Researcher: The target is an aminoglycoside adenylyltransferase from Bacillales, possibly just one domain of it: MLIQDEVLYLRPVTPRDAEAIHASVTEPEIRYLTGTHSLFTVEQVRQHIVTCEDDDSRIDFAVCLREDDTMIGEGGIVEIDVANQLAYFRIAMLGMKNTGKGYGTRAVLLAVRYVFDVLKLNRLQLEVYSHNPHAKRSYEKVGFQVEGILREKLLWDGVYSDEIVMSILRKDYEKKGTAQ

The starting binder is a nanobody, numbered sequentially along its chain rather than by an antibody scheme: QVQLVESGGGLVQAGGSLRLSCAASGRTSNIPANGWFRQAPGKEREIVGAINWAIAREYYADSVRGRVTISRDYAQNTVYLQMNSLKPEDTAVYYCAASKRLLKKNIGTEEGYDYWGQGTQVTVSS

What does the site look like?

Modeller: The structures and every change in binding are computed predictions, unconfirmed by measurement. The target offers an acidic stretch from Cys52 to Ile59, its N-terminal Met1 and Leu2, and a largely nonpolar patch including Ile80, Val82, Tyr114, Val118 and Leu119, with Gln85 and Lys120 nearby. The nanobody starts with CDR3 on the acidic stretch and CDR2 against Leu2 and Tyr114.

Researcher: Round 1 edits the binder's serine 29 to lysine, asparagine 30 to aspartate, tryptophan 53 to tyrosine and alanine 54 to aspartate. In CDR1, Ser29 grazes the target's Gln85 and Lys120, and Asn30 brushes the nonpolar patch. In CDR2, Trp53 has no lasting contact, while Ala54's backbone hydrogen-bonds to the target's Tyr114. What happens?

Modeller: The variant underperforms the start in silico by a wide margin, with no reliable pose. An aspartate beside nonpolar residues may be costly to bury, but any of the four edits could be responsible.

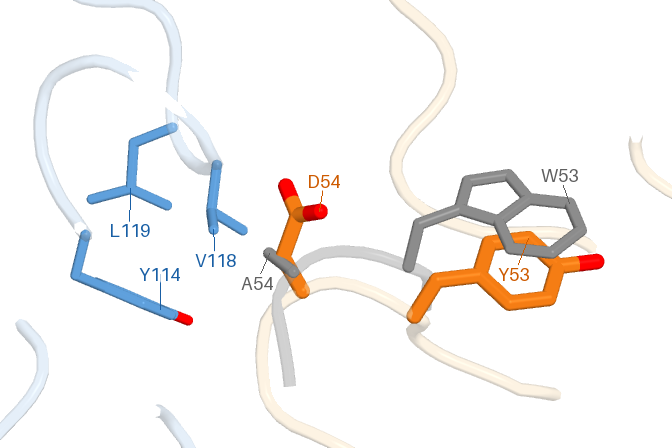
Alanine 54 to aspartate and tryptophan 53 to tyrosine near the target's Tyr114, Val118 and Leu119, with old side chains gray, new ones orange and target residues blue. Throughout, dashed lines are the polar contacts of just the one model drawn; the description keeps to bonds found in a majority of the models.

Researcher: Round 2 takes alanine 54 to valine, alanine 56 to valine, lysine 100 to glutamine and glycine 108 to alanine. Ala54 has its bond to Tyr114, and Lys100 in CDR3 skims the target's Val82. Ala56 and Gly108 make no regular contact.

Modeller: This underperforms in silico, and its placement is uncertain. The old contacts don't explain why. An edit away from the target could alter a loop's shape, but none is singled out.

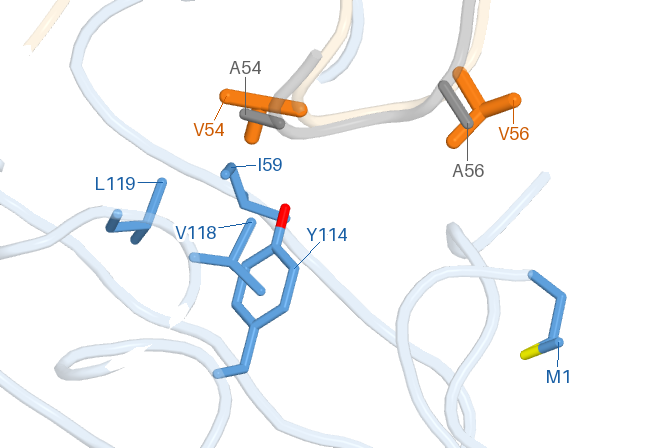
Alanine 54 to valine and alanine 56 to valine, with the target's Met1, Tyr114 and Leu119.

Researcher: Round 3 has isoleucine 55 to threonine, alanine 56 to glycine, leucine 102 to glycine and lysine 104 to proline. Ile55 rests on the target's Leu2, Ala56 is free, and Leu102 lies against the target's Asp56 and Ile59. Lys104 hydrogen-bonds to the backbone of the target's Cys52, Asp55 and Arg58, touches Glu53, and bonds to Asp56 through its own backbone.

Modeller: It underperforms heavily in silico, and no clear binding mode emerges. Proline has neither lysine's amine nor a backbone NH, and glycine removes leucine's packing surface, so several contacts probably go together.

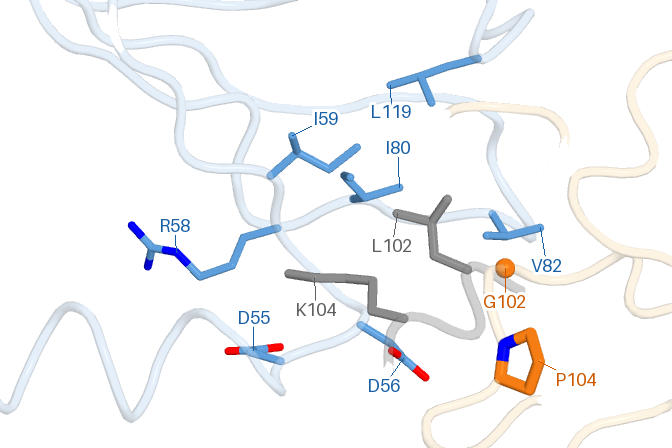
Lysine 104 to proline and leucine 102 to glycine, overlaid on the earlier pose beside the target's Asp55, Asp56, Arg58 and Ile59.

Researcher: Round 4 is isoleucine 55 to valine, leucine 102 to valine, leucine 103 to phenylalanine and lysine 104 to arginine. Leu103 just reaches the target's Asp56, and the others have the contacts just described.

Modeller: Conservative as these look, the variant greatly underperforms in silico and lacks a dependable pose. Arginine keeps the charge, but its broad, flat tip may not fit where lysine's compact amine does. The valines also have less reach. The start remains the running best.

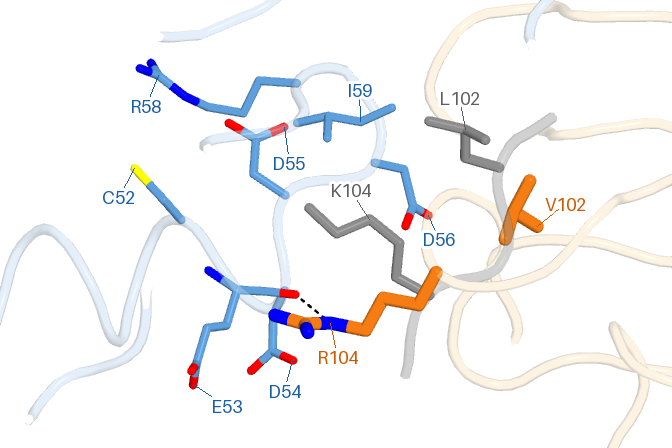
Lysine 104 to arginine and leucine 102 to valine along the target's Cys52 to Asp56, Arg58 and Ile59.

Researcher: Round 5 changes asparagine 30 to isoleucine and proline 32 to tryptophan, both in CDR1. Asn30 lightly touches the target's Val82, Gln85, Leu119 and Leu121, while Pro32 has no consistent partner.

Modeller: The pair outperforms the start in silico by a wide margin and becomes the running best. Trp32 packs against the target's Ile80, Val82, Leu119 and Leu121 and hydrogen-bonds to the backbone of Leu119. Ile30 settles against Gln85 and Lys120. Tryptophan plausibly suits this patch because its ring covers nonpolar surface while its NH can bond to a carbonyl, though the two edits share the credit.

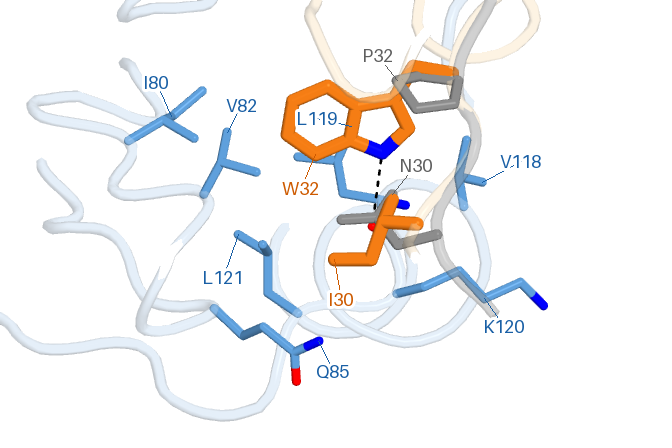
Proline 32 to tryptophan and asparagine 30 to isoleucine, with the target's Ile80, Val82, Gln85, Leu119 and Lys120.

Researcher: Round 6 takes tryptophan 32 to phenylalanine and lysine 104 to isoleucine. Trp32 covers that patch, and Lys104 retains its hydrogen bonds while also leaning on the target's Asp55.

Modeller: In silico it falls far short, underperforming the running best with no trustworthy pose. Neither new side chain can donate a hydrogen bond, so either loss could matter.

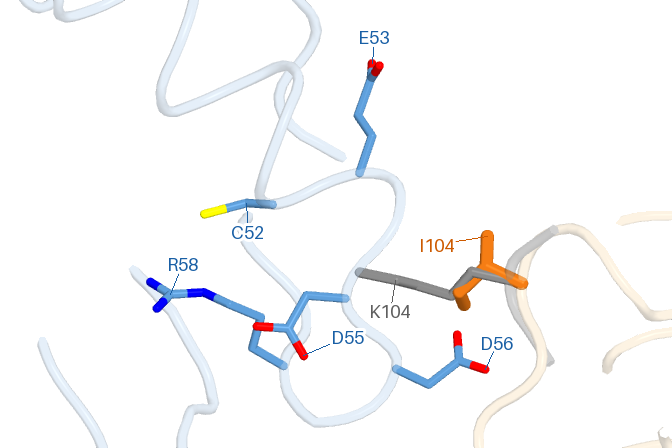
Lysine 104 to isoleucine, overlaid on the earlier pose near the target's Cys52, Asp55 and Arg58.

Researcher: Round 7 pairs alanine 54 to glutamine with leucine 102 to isoleucine. Ala54 still bonds to the target's Tyr114, and Leu102 still meets Asp56 and Ile59.

Modeller: This underperforms sharply in silico, without a settled pose. Glutamine may be too long or polar there, or isoleucine's branch near the backbone may fit poorly.

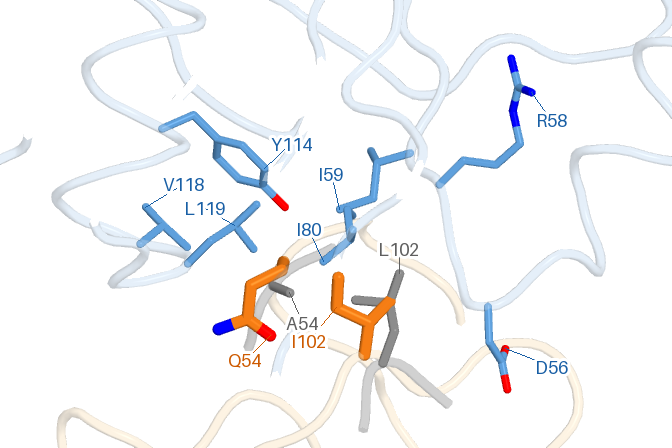
Leucine 102 to isoleucine and alanine 54 to glutamine, with the target's Asp56, Ile59 and Tyr114.

Researcher: Round 8 is lysine 100 to leucine and lysine 104 to asparagine. The first grazes the target's Val82, and the second bonds into the acidic stretch.

Modeller: The variant underperforms in silico by a long way, and its position is unresolved. Asparagine can donate hydrogen bonds but is short and neutral, so it probably cannot bridge the same carbonyls. Leucine's share is unknown.

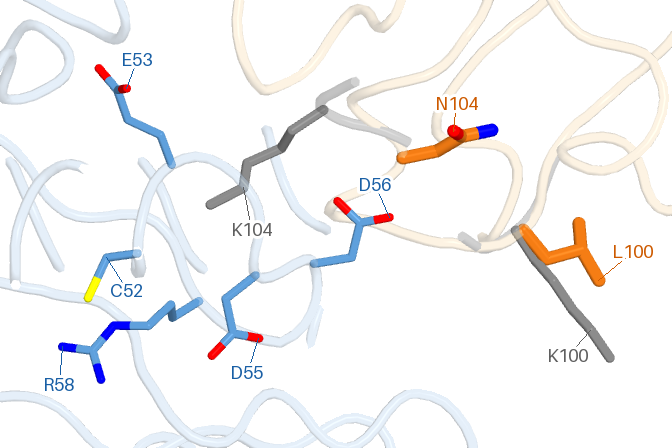
Lysine 104 to asparagine and lysine 100 to leucine, overlaid on the earlier pose with the target's Cys52, Asp55 and Arg58.

Researcher: Round 9 combines alanine 54 to valine, at the bond to the target's Tyr114, with lysine 104 to isoleucine, at the acidic stretch.

Modeller: It greatly underperforms in silico, with no convincing pose. Every variant lacking Lys104 has lost so far, which casts suspicion on that edit and says little about valine.

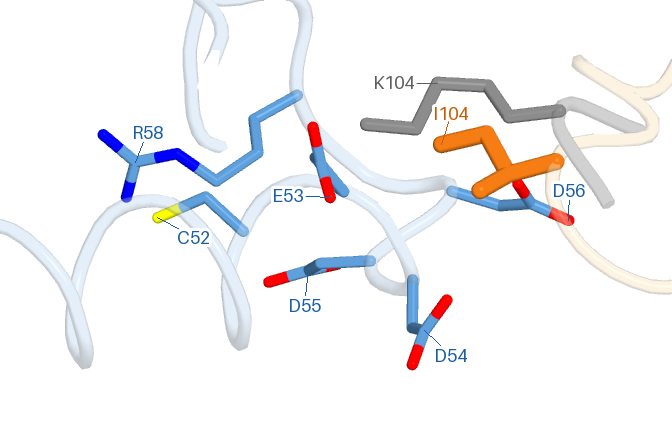
Lysine 104 to isoleucine, overlaid on the earlier pose along the target's Cys52 to Asp56 and Arg58.

Researcher: Round 10 is lysine 100 to glutamine alone. Lys100 has only its faint contact with the target's Val82.

Modeller: That outperforms the running best in silico and is carried forward. Gln100 only grazes Val82 too, and the binder's Lys104 stops packing against Asp55, so the contacts don't explain the gain. Perhaps a neutral side chain sits more easily beside valine. The same edit was in round 2, so a losing group can hide a useful member.

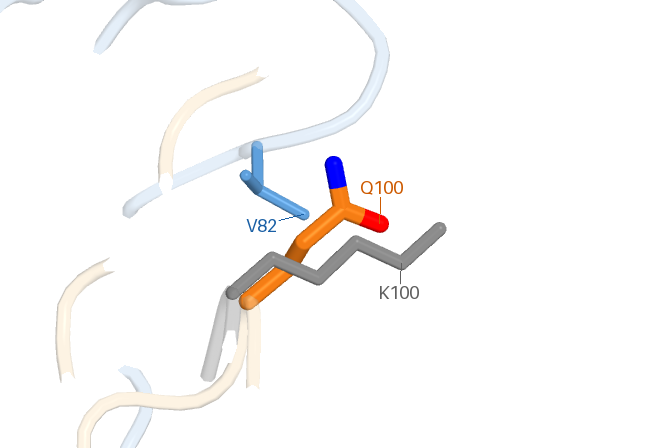
Lysine 100 to glutamine beside the target's Val82.

Researcher: Round 11 changes leucine 102 to phenylalanine and leucine 103 to phenylalanine. Leu102 sits on the target's Asp56 and Ile59, and Leu103's backbone now hydrogen-bonds to Asp56.

Modeller: The result underperforms severely in silico, and the pose is uncertain. Two rigid rings may crowd this part of CDR3 and displace the neighbouring Lys104.

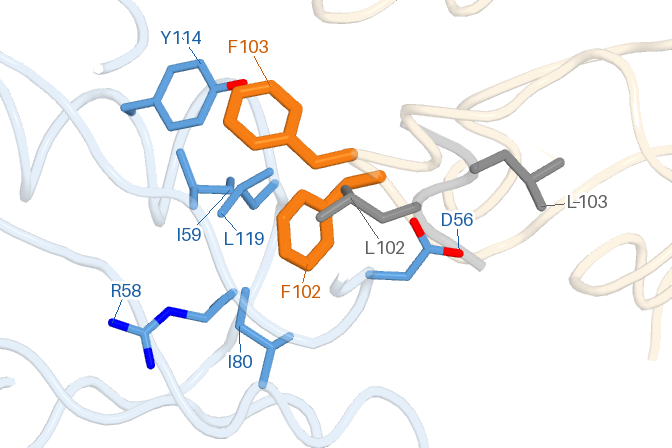
Leucine 102 to phenylalanine and leucine 103 to phenylalanine near the target's Asp56, Arg58 and Ile59.

Researcher: Round 12 has alanine 54 to valine, alanine 56 to asparagine, arginine 57 to serine and glutamate 110 to leucine. Ala54 bonds to the target's Tyr114 and Ala56 brushes Met1. Arg57 in CDR2 and Glu110 in CDR3 have no stable contacts.

Modeller: Together they outperform the running best in silico, and all four are kept. Val54 preserves the backbone bond and adds packing against the target's Val118 and Leu119, while Asn56 hydrogen-bonds to Met1's backbone. Ser57 and Leu110 make no lasting contact.

Elsewhere, the binder's framework Tyr74 trades packing on Lys120 for a hydrogen bond to it, Gln100 packs against Val82, Lys104 gains the target's Asp54, and Ile30 loses Gln85. The added CDR2 contacts are a plausible cause, but no edit is isolated. Valine's earlier losses may reflect its companions.

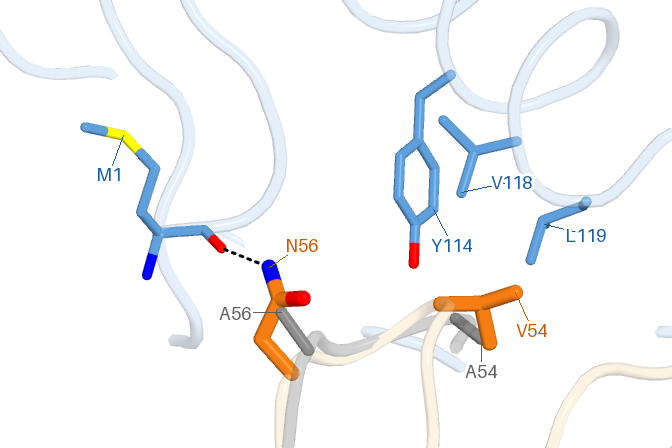
Alanine 54 to valine and alanine 56 to asparagine, with the target's Met1, Tyr114, Val118 and Leu119.

Researcher: Round 13 is glutamine 100 to phenylalanine. Gln100 now lies against the target's Val82.

Modeller: Phenylalanine underperforms glutamine in silico. It also packs against Val82, but the binder's Lys104 loses its contact with the target's Asp54. The bulkier ring may nudge CDR3, so a more hydrophobic side chain is not automatically favored.

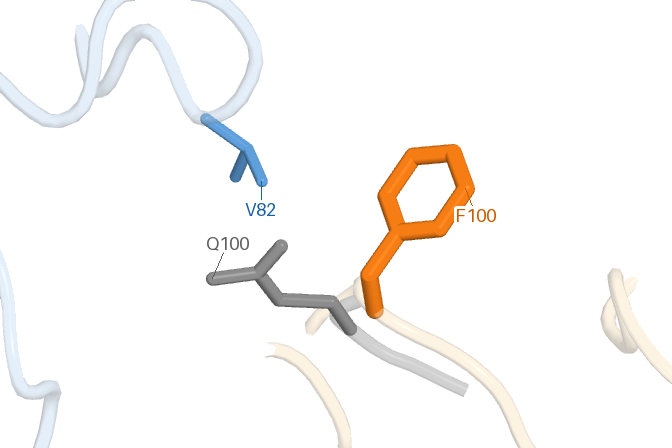
Glutamine 100 to phenylalanine beside the target's Val82.

Researcher: Round 14 is arginine 101 to leucine. Arg101, in CDR3, makes only slight contact with the target's Asp56.

Modeller: The edit underperforms drastically in silico and leaves no reliable pose. So small a contact doesn't account for that. Arginine may attract the acidic stretch from a distance or support the loop's shape.

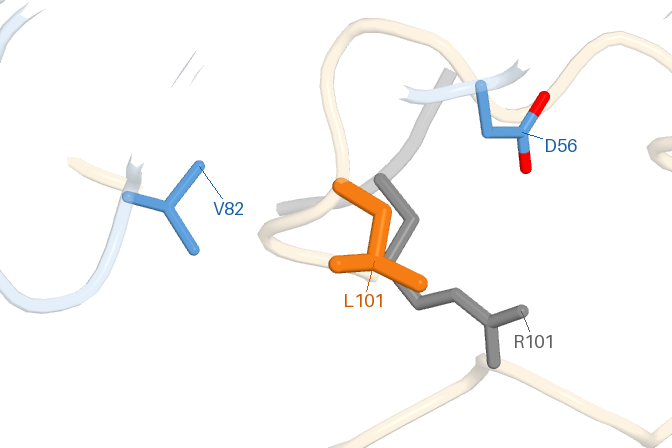
Arginine 101 to leucine, overlaid on the earlier pose with the target's Asp56 and Val82.

Researcher: Round 15 is lysine 104 to glutamine. Lys104 has its bonds to the target's Cys52, Asp55, Asp56 and Arg58, and packs against Asp54 and Asp55.

Modeller: Glutamine underperforms by a large margin in silico, with no clear pose. This isolates position 104. A compact, charged amine on a long chain appears necessary to reach three backbone carbonyls, which also fits the losses with proline, arginine, isoleucine and asparagine.

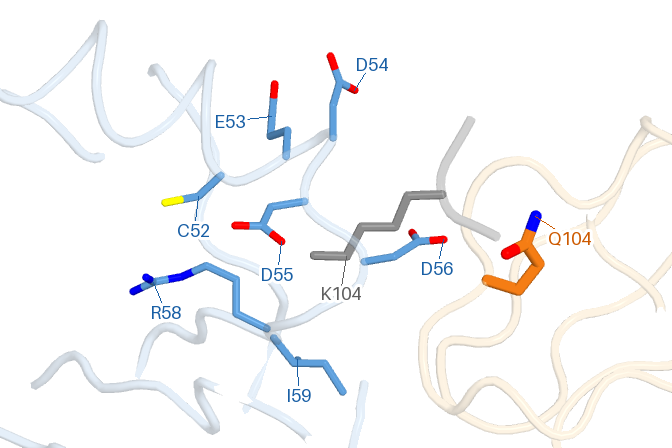
Lysine 104 to glutamine along the target's Cys52 to Asp56, Arg58 and Ile59.

Researcher: Which design is best overall?

Modeller: The one from round 12, which far outperforms the start in silico and has a confidently predicted interface. It carries Ile30, Trp32, Val54, Asn56, Ser57, Gln100 and Leu110: QVQLVESGGGLVQAGGSLRLSCAASGRTSIIWANGWFRQAPGKEREIVGAINWVINSEYYADSVRGRVTISRDYAQNTVYLQMNSLKPEDTAVYYCAASQRLLKKNIGTLEGYDYWGQGTQVTVSS

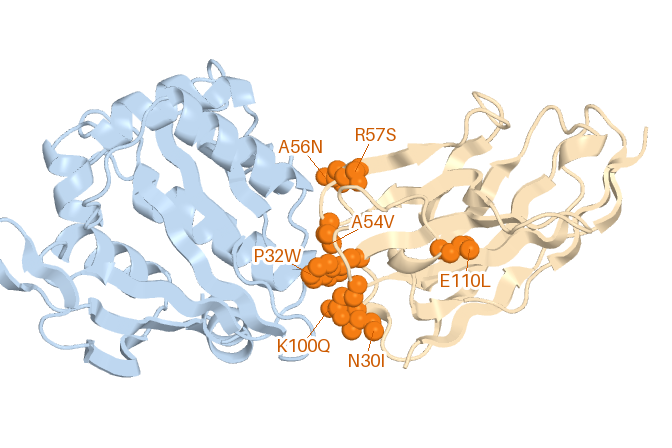
The final complex, with the target pale blue, the binder pale orange and side chains that differ from the start as orange spheres.

Researcher: What does this target want from a binder?

Modeller: At the acidic stretch, the predictions favor the binder's Lys104 bonding to the target's backbone, supported by Arg101, Leu102 and Leu103, with Lys105 against the target's Asp54. At the nonpolar patch they favor a large aromatic hydrogen-bond donor, Trp32, a small hydrophobic residue, Val54, and the neutral, polar Gln100. Around these, the binder's Ile55 meets Ile59, Asn56 bonds to Met1, and Ser29 and Tyr74 engage Lys120.

They disfavor replacing Lys104, putting leucine at 101 or putting phenylalanine at 100. Reshaping the leucines at 102 and 103, shrinking Trp32 and placing a polar residue at 54 also look unfavorable, though that evidence comes only from combined edits.